An arginine at the end of a helix, just ahead of a loop of glycine, proline and aspartate, marks the site on our target, an N-acetyltransferase domain-containing protein from Actinomycetota.

The target sequence is: MSLARPAVPADAAELVRLRKVMLDSHRGPDPDISWQPGAERSLRERLTGPGGDLMACVVDRPGLPGGLAACAVGTIEYRLGSPGNPTGTSGYVFSVATDPDLRRRGYSRACVEALLDWYRTRGVRRVDLRASREGEPLYASLGFVRTPDPSMRLTLSLTS

We start from this 88-residue minibinder: MKEETKKAIEELIDLLKKGDKKSAKEALKIFVKIARAAGSKEEVVEIYAEVNRQMSLVFGDDEASLYQNDNIHKFYKEQYKAYKEIMK

A model of the two together, with the target as the first chain:
């Protein structure tokens, strides 16, 4: 039996909580939670089941009904095709988090493995993520490799 | 938030974009200066949250991008340490 299960819309609040756990672990605690209600609404709308283009896989927190211990979220993206990926379809994994008191139990691995299984059933072969330094050993053990090209970002001004 | 504080935060972010150790140290000095000059603990929280929001926009909030530059990682840790001290 898998430790992880697909998330349902009722999990949205806990998924947002775990996203803050992930962000805070990289930055330090941030008291601003004003983004969370909108994120929760968006997530409820996008958790439409295995046929949708967003999936979250979660581990329930032992001994706390409705609580989560861990999660991983994945989307499916559609780009132009190429020789290595004729359909132009790829997955993106993000928001991989485990509550601090429940780490080192394989929960993050279980969530990501469940997401990869979902990608396989959807016919998605290329899966990308941005790895933290701490998470990179986990992703390497699952078969992720560093890409050779740098990641680049531009922040546009929205003044129109 | 005061306009001068917003401008200081923009300067802080521009320094971090340079990516070098000296600029990151200068950015931290700006954070400490505006946070200590704040008129209330609520203003310190606002400043800290706004710096984090702008850094998230510029450097990303995905797992990996925060650690591509050791100076950005160190700034996050030192900023939090200074924030805690100021909030005592």
């Amino acid at each position: 039996m898998s430790l992880a299960r697909p998330a349902v819309p009722a999990d949205a609040a806990e998924l947002v909580r775990l996203r803050k756990v992930m962000l805070d672990s990289h930055r330090g605690p941030d008291p601003d939670i004003s983004w969370q209600p909108g994120a929760e609404r968006s997530l409820r709308e996008r958790l439409t089941g295995p046929g949708g283009d967003l999936m979250a896989c979660v581990v329930d927190r032992p001994g706390l009904p409705g609580g989560l211990a861990a999660c991983a979220v994945g989307t499916i993206e559609y780009r132009l095709g190429s020789p290595g990926n004729p359909t132009g379809t790829s997955g993106y994994v993000f928001s991989v988090a485990t509550d601090p008191d429940l780490r080192r139990r394989g929960y993050s691995r279980a969530c990501v493995e469940a997401l990869l299984d979902w990608y396989r059933t959807r016919g998605v072969r290329r899966v990308d993520l941005r790895a933290s330094r701490e998470g990179e050993p986990l992703y390497a053990s699952l078969g992720f490799v560093r890409t050779p090209d740098p990641s680049m970002r531009l922040t546009l001004s929205l003044t129109s | 938030m005061k306009e001068e504080t917003k401008k200081a935060i923009e300067e802080l972010i521009d320094l971090l974009k340079k990516g070098d150790k000296k600029s990151a140290k200068e950015a931290l000095k700006i954070f400490v200066k505006i946070a200590r000059a704040a008129g209330s603990k609520e203003e310190v929280v606002e400043i800290y949250a706004e710096v984090n929001r702008q850094m998230s926009l510029v450097f990303g909030d995905d797992e990996a991008s925060l650690y591509q530059n050791d100076n950005i990682h160190k700034f996050y840790k030192e900023q939090y340490k200074a924030y805690k001290e100021i909030m005592k």

All structures and binding effects here come from computer modelling, not measurement.

The first candidate carries A49V, in binder helix 3, and outperforms the start in silico. The starting binder cannot be placed reliably on the target, whereas Val49 rests against the target's loop residues Pro31 and Asp32. A longer side chain plausibly reaches the proline ring better than alanine can. This becomes the working design.

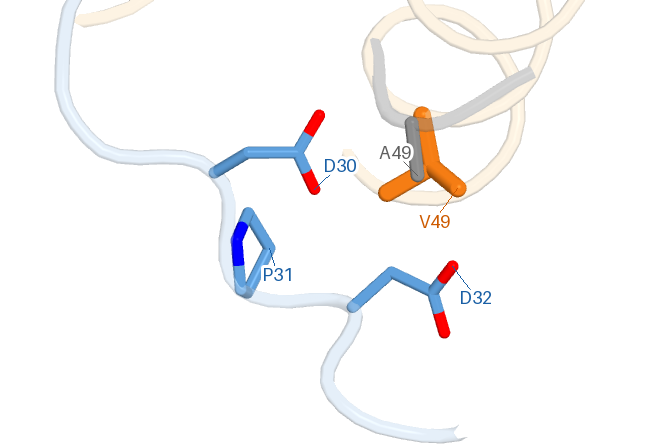
A49V beside target Asp30, Pro31 and Asp32, with the old side chain gray, the new one orange and target residues blue. Throughout, dashed lines are the polar contacts of just the one model drawn; only those that persist from model to model count as bonds in the text.

Y76F, in helix 5, is predicted to be very harmful. The binder's Tyr76 lies against target Arg27, and with phenylalanine there is no dependable binding mode. Only a hydroxyl is removed, which suggests that its polarity matters beside the arginine. We keep tyrosine.

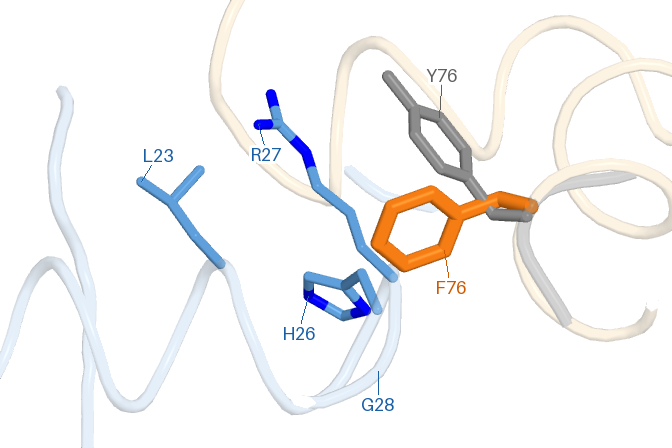
Y76F laid onto the earlier pose, near target Leu23, His26, Arg27 and Gly28.

Pairing V49K with S65A leaves predicted binding about the same. Lys49 still meets target Pro31 and Asp32, perhaps through its hydrocarbon stem, and position 65 in helix 4 still grazes target Arg130. Binder Asp61 switches its salt bridge from target Arg19 to Arg27, and binder Ala64 loses a backbone hydrogen bond to Arg130. Neither edit is kept.

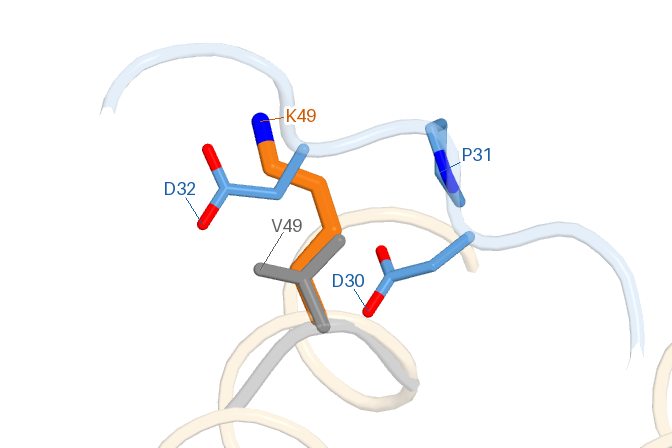
V49K beside target Asp30, Pro31 and Asp32.

With S65V and Y67H, both in helix 4, the candidate is a far poorer predicted binder. Ser65 and Tyr67 only brush target Arg130 and Ser132, respectively, yet the edited binder has no convincing placement. Such light contacts do not explain the loss, and both edits are dropped.

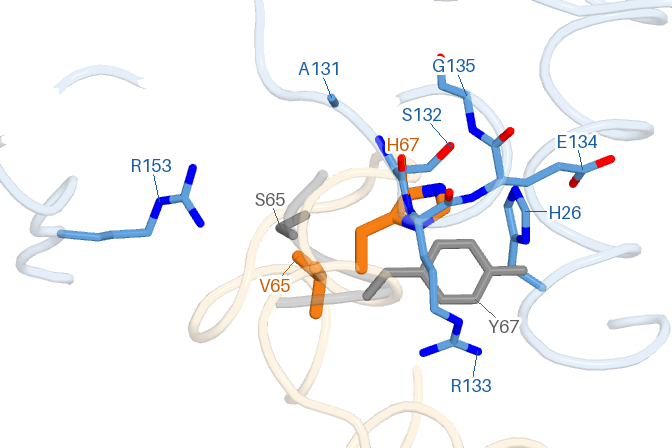
S65V and Y67H laid onto the earlier pose, near target His26, Ser132, Arg133 and Arg153.

F59Q and K77H together have a strongly negative predicted effect. Phe59 in helix 3 makes a backbone hydrogen bond to target Arg153, and Lys77 in helix 5 skims target Ser25 and His26. After the edits, the complex is uncertain. Glutamine has the same backbone, so the ring may help position it, but we cannot separate the two edits.

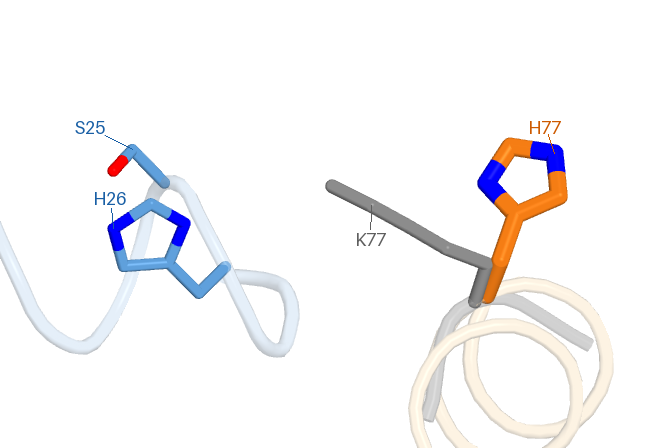
K77H laid onto the earlier pose, beside target Ser25 and His26.

Q79K, in helix 5, is predicted to be helpful. Neither side chain keeps a lasting contact with the target, and binder Ala64 even loses its packing and backbone hydrogen bond with target Arg130. The contacts leave the gain unexplained. The working design now carries A49V and Q79K.

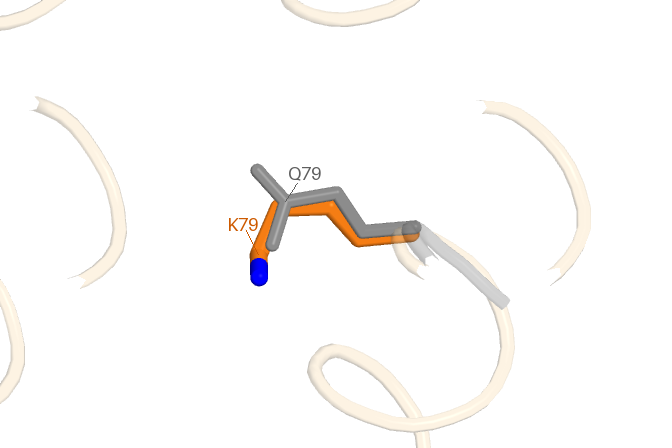
Q79K, with no target residue near enough to draw.

Adding K21E and Y67E gives a much better predicted binder. Position 21 in helix 2 holds no stable target contact before or after. Tyr67 has none in the working design either, but Glu67 nestles against target His26, Ser132 and Arg133. Its backbone hydrogen bonds to Arg133, and its side chain to the target backbone at Arg133 and Glu134.

Backbone amides are good partners for a carboxylate, which may outweigh the like charge of target Glu134 nearby. Binder Ser56, Ala64 and Leu66 also gain contacts with target Arg27, Arg130 and Met22, respectively. The effect of each edit alone is untested, and both join the working design.

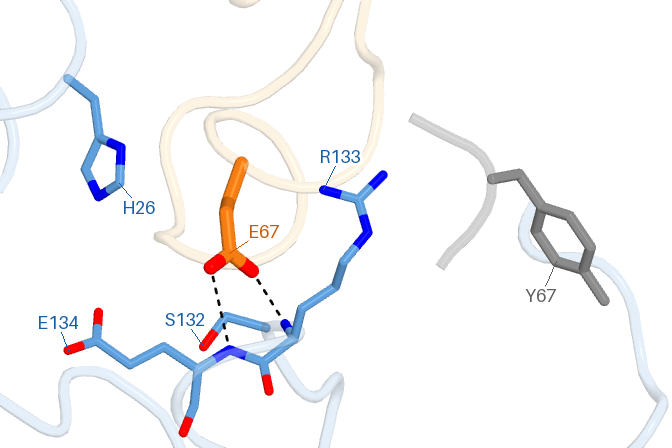
Y67E among target His26, Ser132, Arg133 and Glu134, with the old binder laid onto the new pose.

Q68M, in helix 4, underperforms badly in silico. Gln68 hydrogen bonds to the backbone of target Ala131 and holds target Arg133 through packing and its own backbone. Methionine only grazes Arg133, probably because it lacks the amide that anchors this position. Glutamine stays.

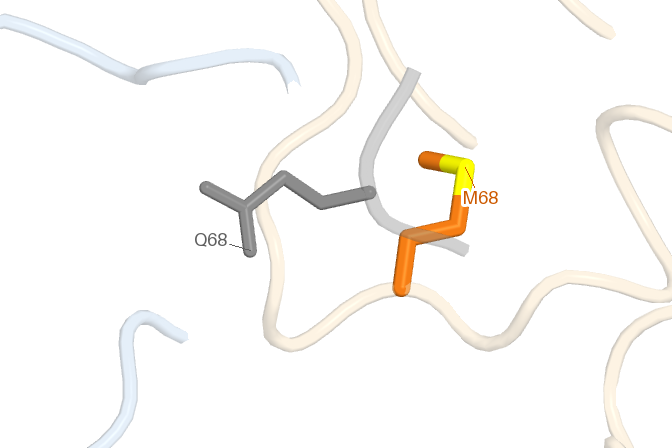
Q68M, with the old binder laid onto the new pose and no target residue near enough to draw.

The E67G candidate is expected to be a much weaker binder. Glutamate's hydrogen bonds to target Arg133 and Glu134 disappear, leaving a faint touch on Ser132, and binder Asp62 loses its salt bridge to target Arg130. This supports a role for the Glu67 side chain, although glycine may also loosen the helix.

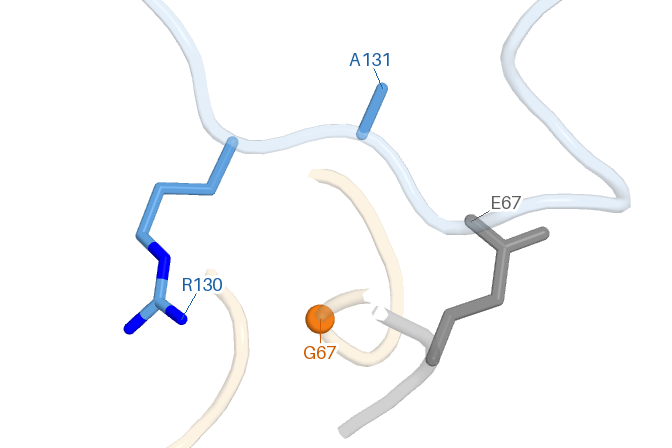
E67G near target Arg130 and Ala131, with the old binder laid onto the new pose.

For Y83F, in helix 5, the predicted effect is sharply negative. Tyr83 just reaches target Pro31, while phenylalanine keeps no contact. Binder Asn52 and Ser56 also let go of target Arg27, and binder Asp62 of target Arg130. The hydroxyl may act indirectly, since its local contact seems too small to account for this.

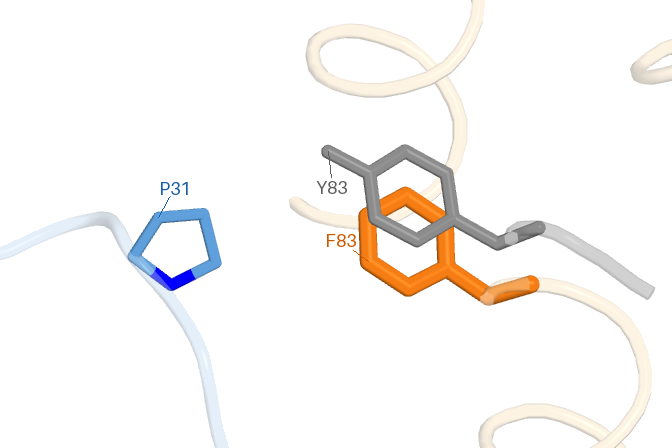
Y83F beside target Pro31.

Combining D61L with Q68I is predicted to be very harmful. Asp61, in the binder loop before helix 4, forms a salt bridge with target Arg19 and leans on Leu23, while binder Gln68 bonds to target Ala131 and Arg133. The candidate has no reliable pose, plausibly because hydrocarbon side chains cannot replace the polar links.

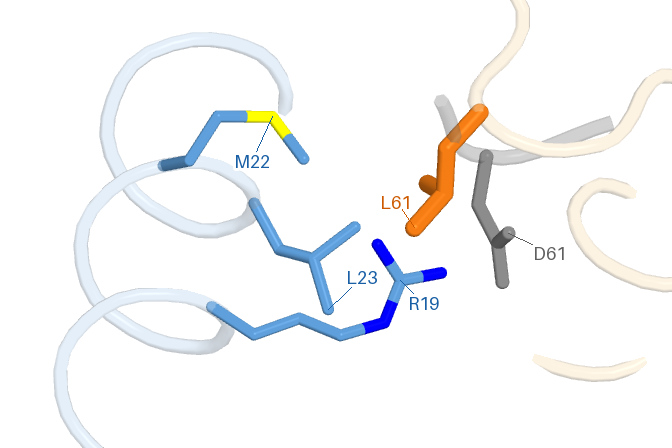
D61L laid onto the earlier pose, near target Arg19, Met22 and Leu23.

N52E with E67R also greatly underperforms the working design in silico. Asn52 in helix 3 touches target Arg27 and hydrogen bonds to Asp30, and binder Glu67 grips the target backbone at Arg133 and Glu134. No clear binding mode survives. Either edit could bring repulsion: glutamate beside Asp30, or arginine beside Arg133.

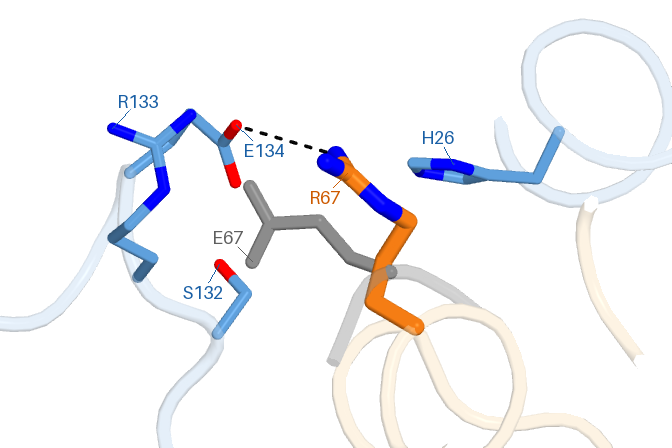
E67R among target His26, Ser132, Arg133 and Glu134.

Q68E yields a far poorer predicted binder. Glutamate has nearly the shape of glutamine, yet loses its hold on target Ala131 and Arg133. Like methionine and isoleucine, it has no side-chain hydrogen bond donor, so position 68 probably needs to donate to the Ala131 carbonyl.

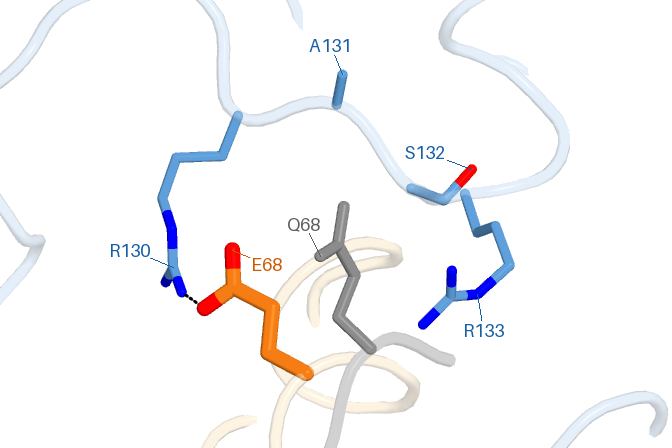
Q68E near target Arg130, Ala131, Ser132 and Arg133.

With V58W in helix 3 and D70W in helix 5, we expect a much weaker binder. Trp58 presses on target Thr155, which valine only skims, while Trp70 lies against target Arg133 in place of aspartate's salt bridge. Binder Glu63 also loses its hydrogen bond to target His26. The added bulk apparently fails to repay the lost polar contacts.

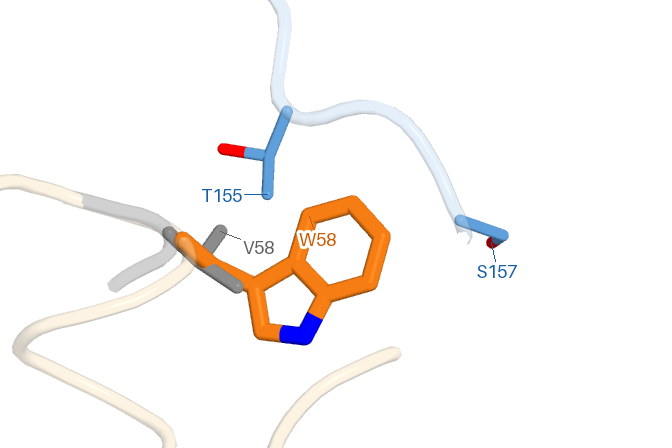
V58W beside target Thr155 and Ser157.

L66I, in helix 4, is predicted to be harmless, with no clear gain. Leucine spans target Met22, Leu23, His26 and Arg27, whereas isoleucine reaches only His26 and Arg27. New hydrogen bonds from binder Ser65 to target Arg153 and from binder Gln68 to target Arg133 may compensate. The working design keeps leucine.

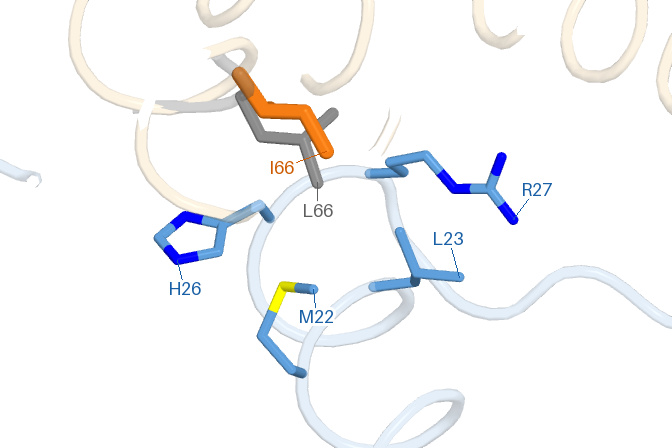
L66I beside target Met22, Leu23, His26 and Arg27.

E63R and L66K, both in helix 4, have a strongly negative predicted effect. Glu63 sits among target Met22, His26 and Ser132 and hydrogen bonds to the histidine, while binder Leu66 covers the neighbouring helix surface. The edited binder cannot be placed with confidence. Added positive charge probably suits this arginine-rich site poorly, though neither edit is isolated.

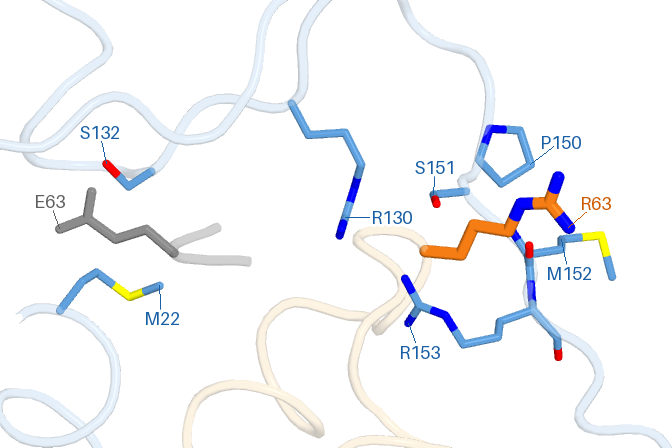
E63R laid onto the earlier pose, near target Met22, Arg130, Ser132 and Arg153.

The best design overall carries K21E, A49V, Y67E and Q79K. It is a far better predicted binder than the start, and its interface is modelled with confidence.

Its sequence is: MKEETKKAIEELIDLLKKGDEKSAKEALKIFVKIARAAGSKEEVVEIYVEVNRQMSLVFGDDEASLEQNDNIHKFYKEKYKAYKEIMK

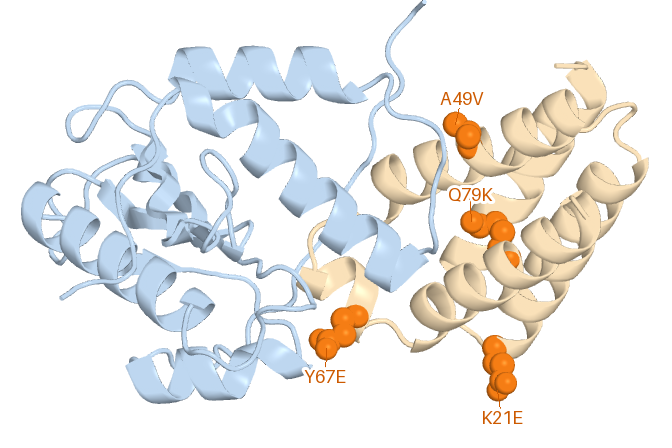
The whole final complex, with the target pale blue, the binder pale orange and side chains that differ from the start as orange spheres.

The predictions favor a binder whose helix 4 offers precise polar partners to the target backbone from Ala131 to Glu134: glutamate at 67 as an acceptor and glutamine at 68 as a likely donor. On the same helix, Glu63 and an aliphatic residue at 66, leucine or isoleucine, meet the target helix around His26. Binder Asp61, Asp62 and Asp70 pair with target Arg19, Arg130 and Arg133, respectively.

Along the target stretch from Arg27 to Asp32, the favored binder has Asn52, tyrosines at 48, 76 and 80, and a side chain at 49 large enough to reach the target's Pro31. Lysine at binder position 79 and tyrosine at 83 are also preferred, for reasons the contacts do not reveal. The predictions argue against removing the hydroxyl at 76 or 83 and against replacing Glu67 or Gln68. Less directly, since the evidence comes from paired edits, they disfavor adding positive charge to helix 4 or trading salt bridges for hydrophobic bulk.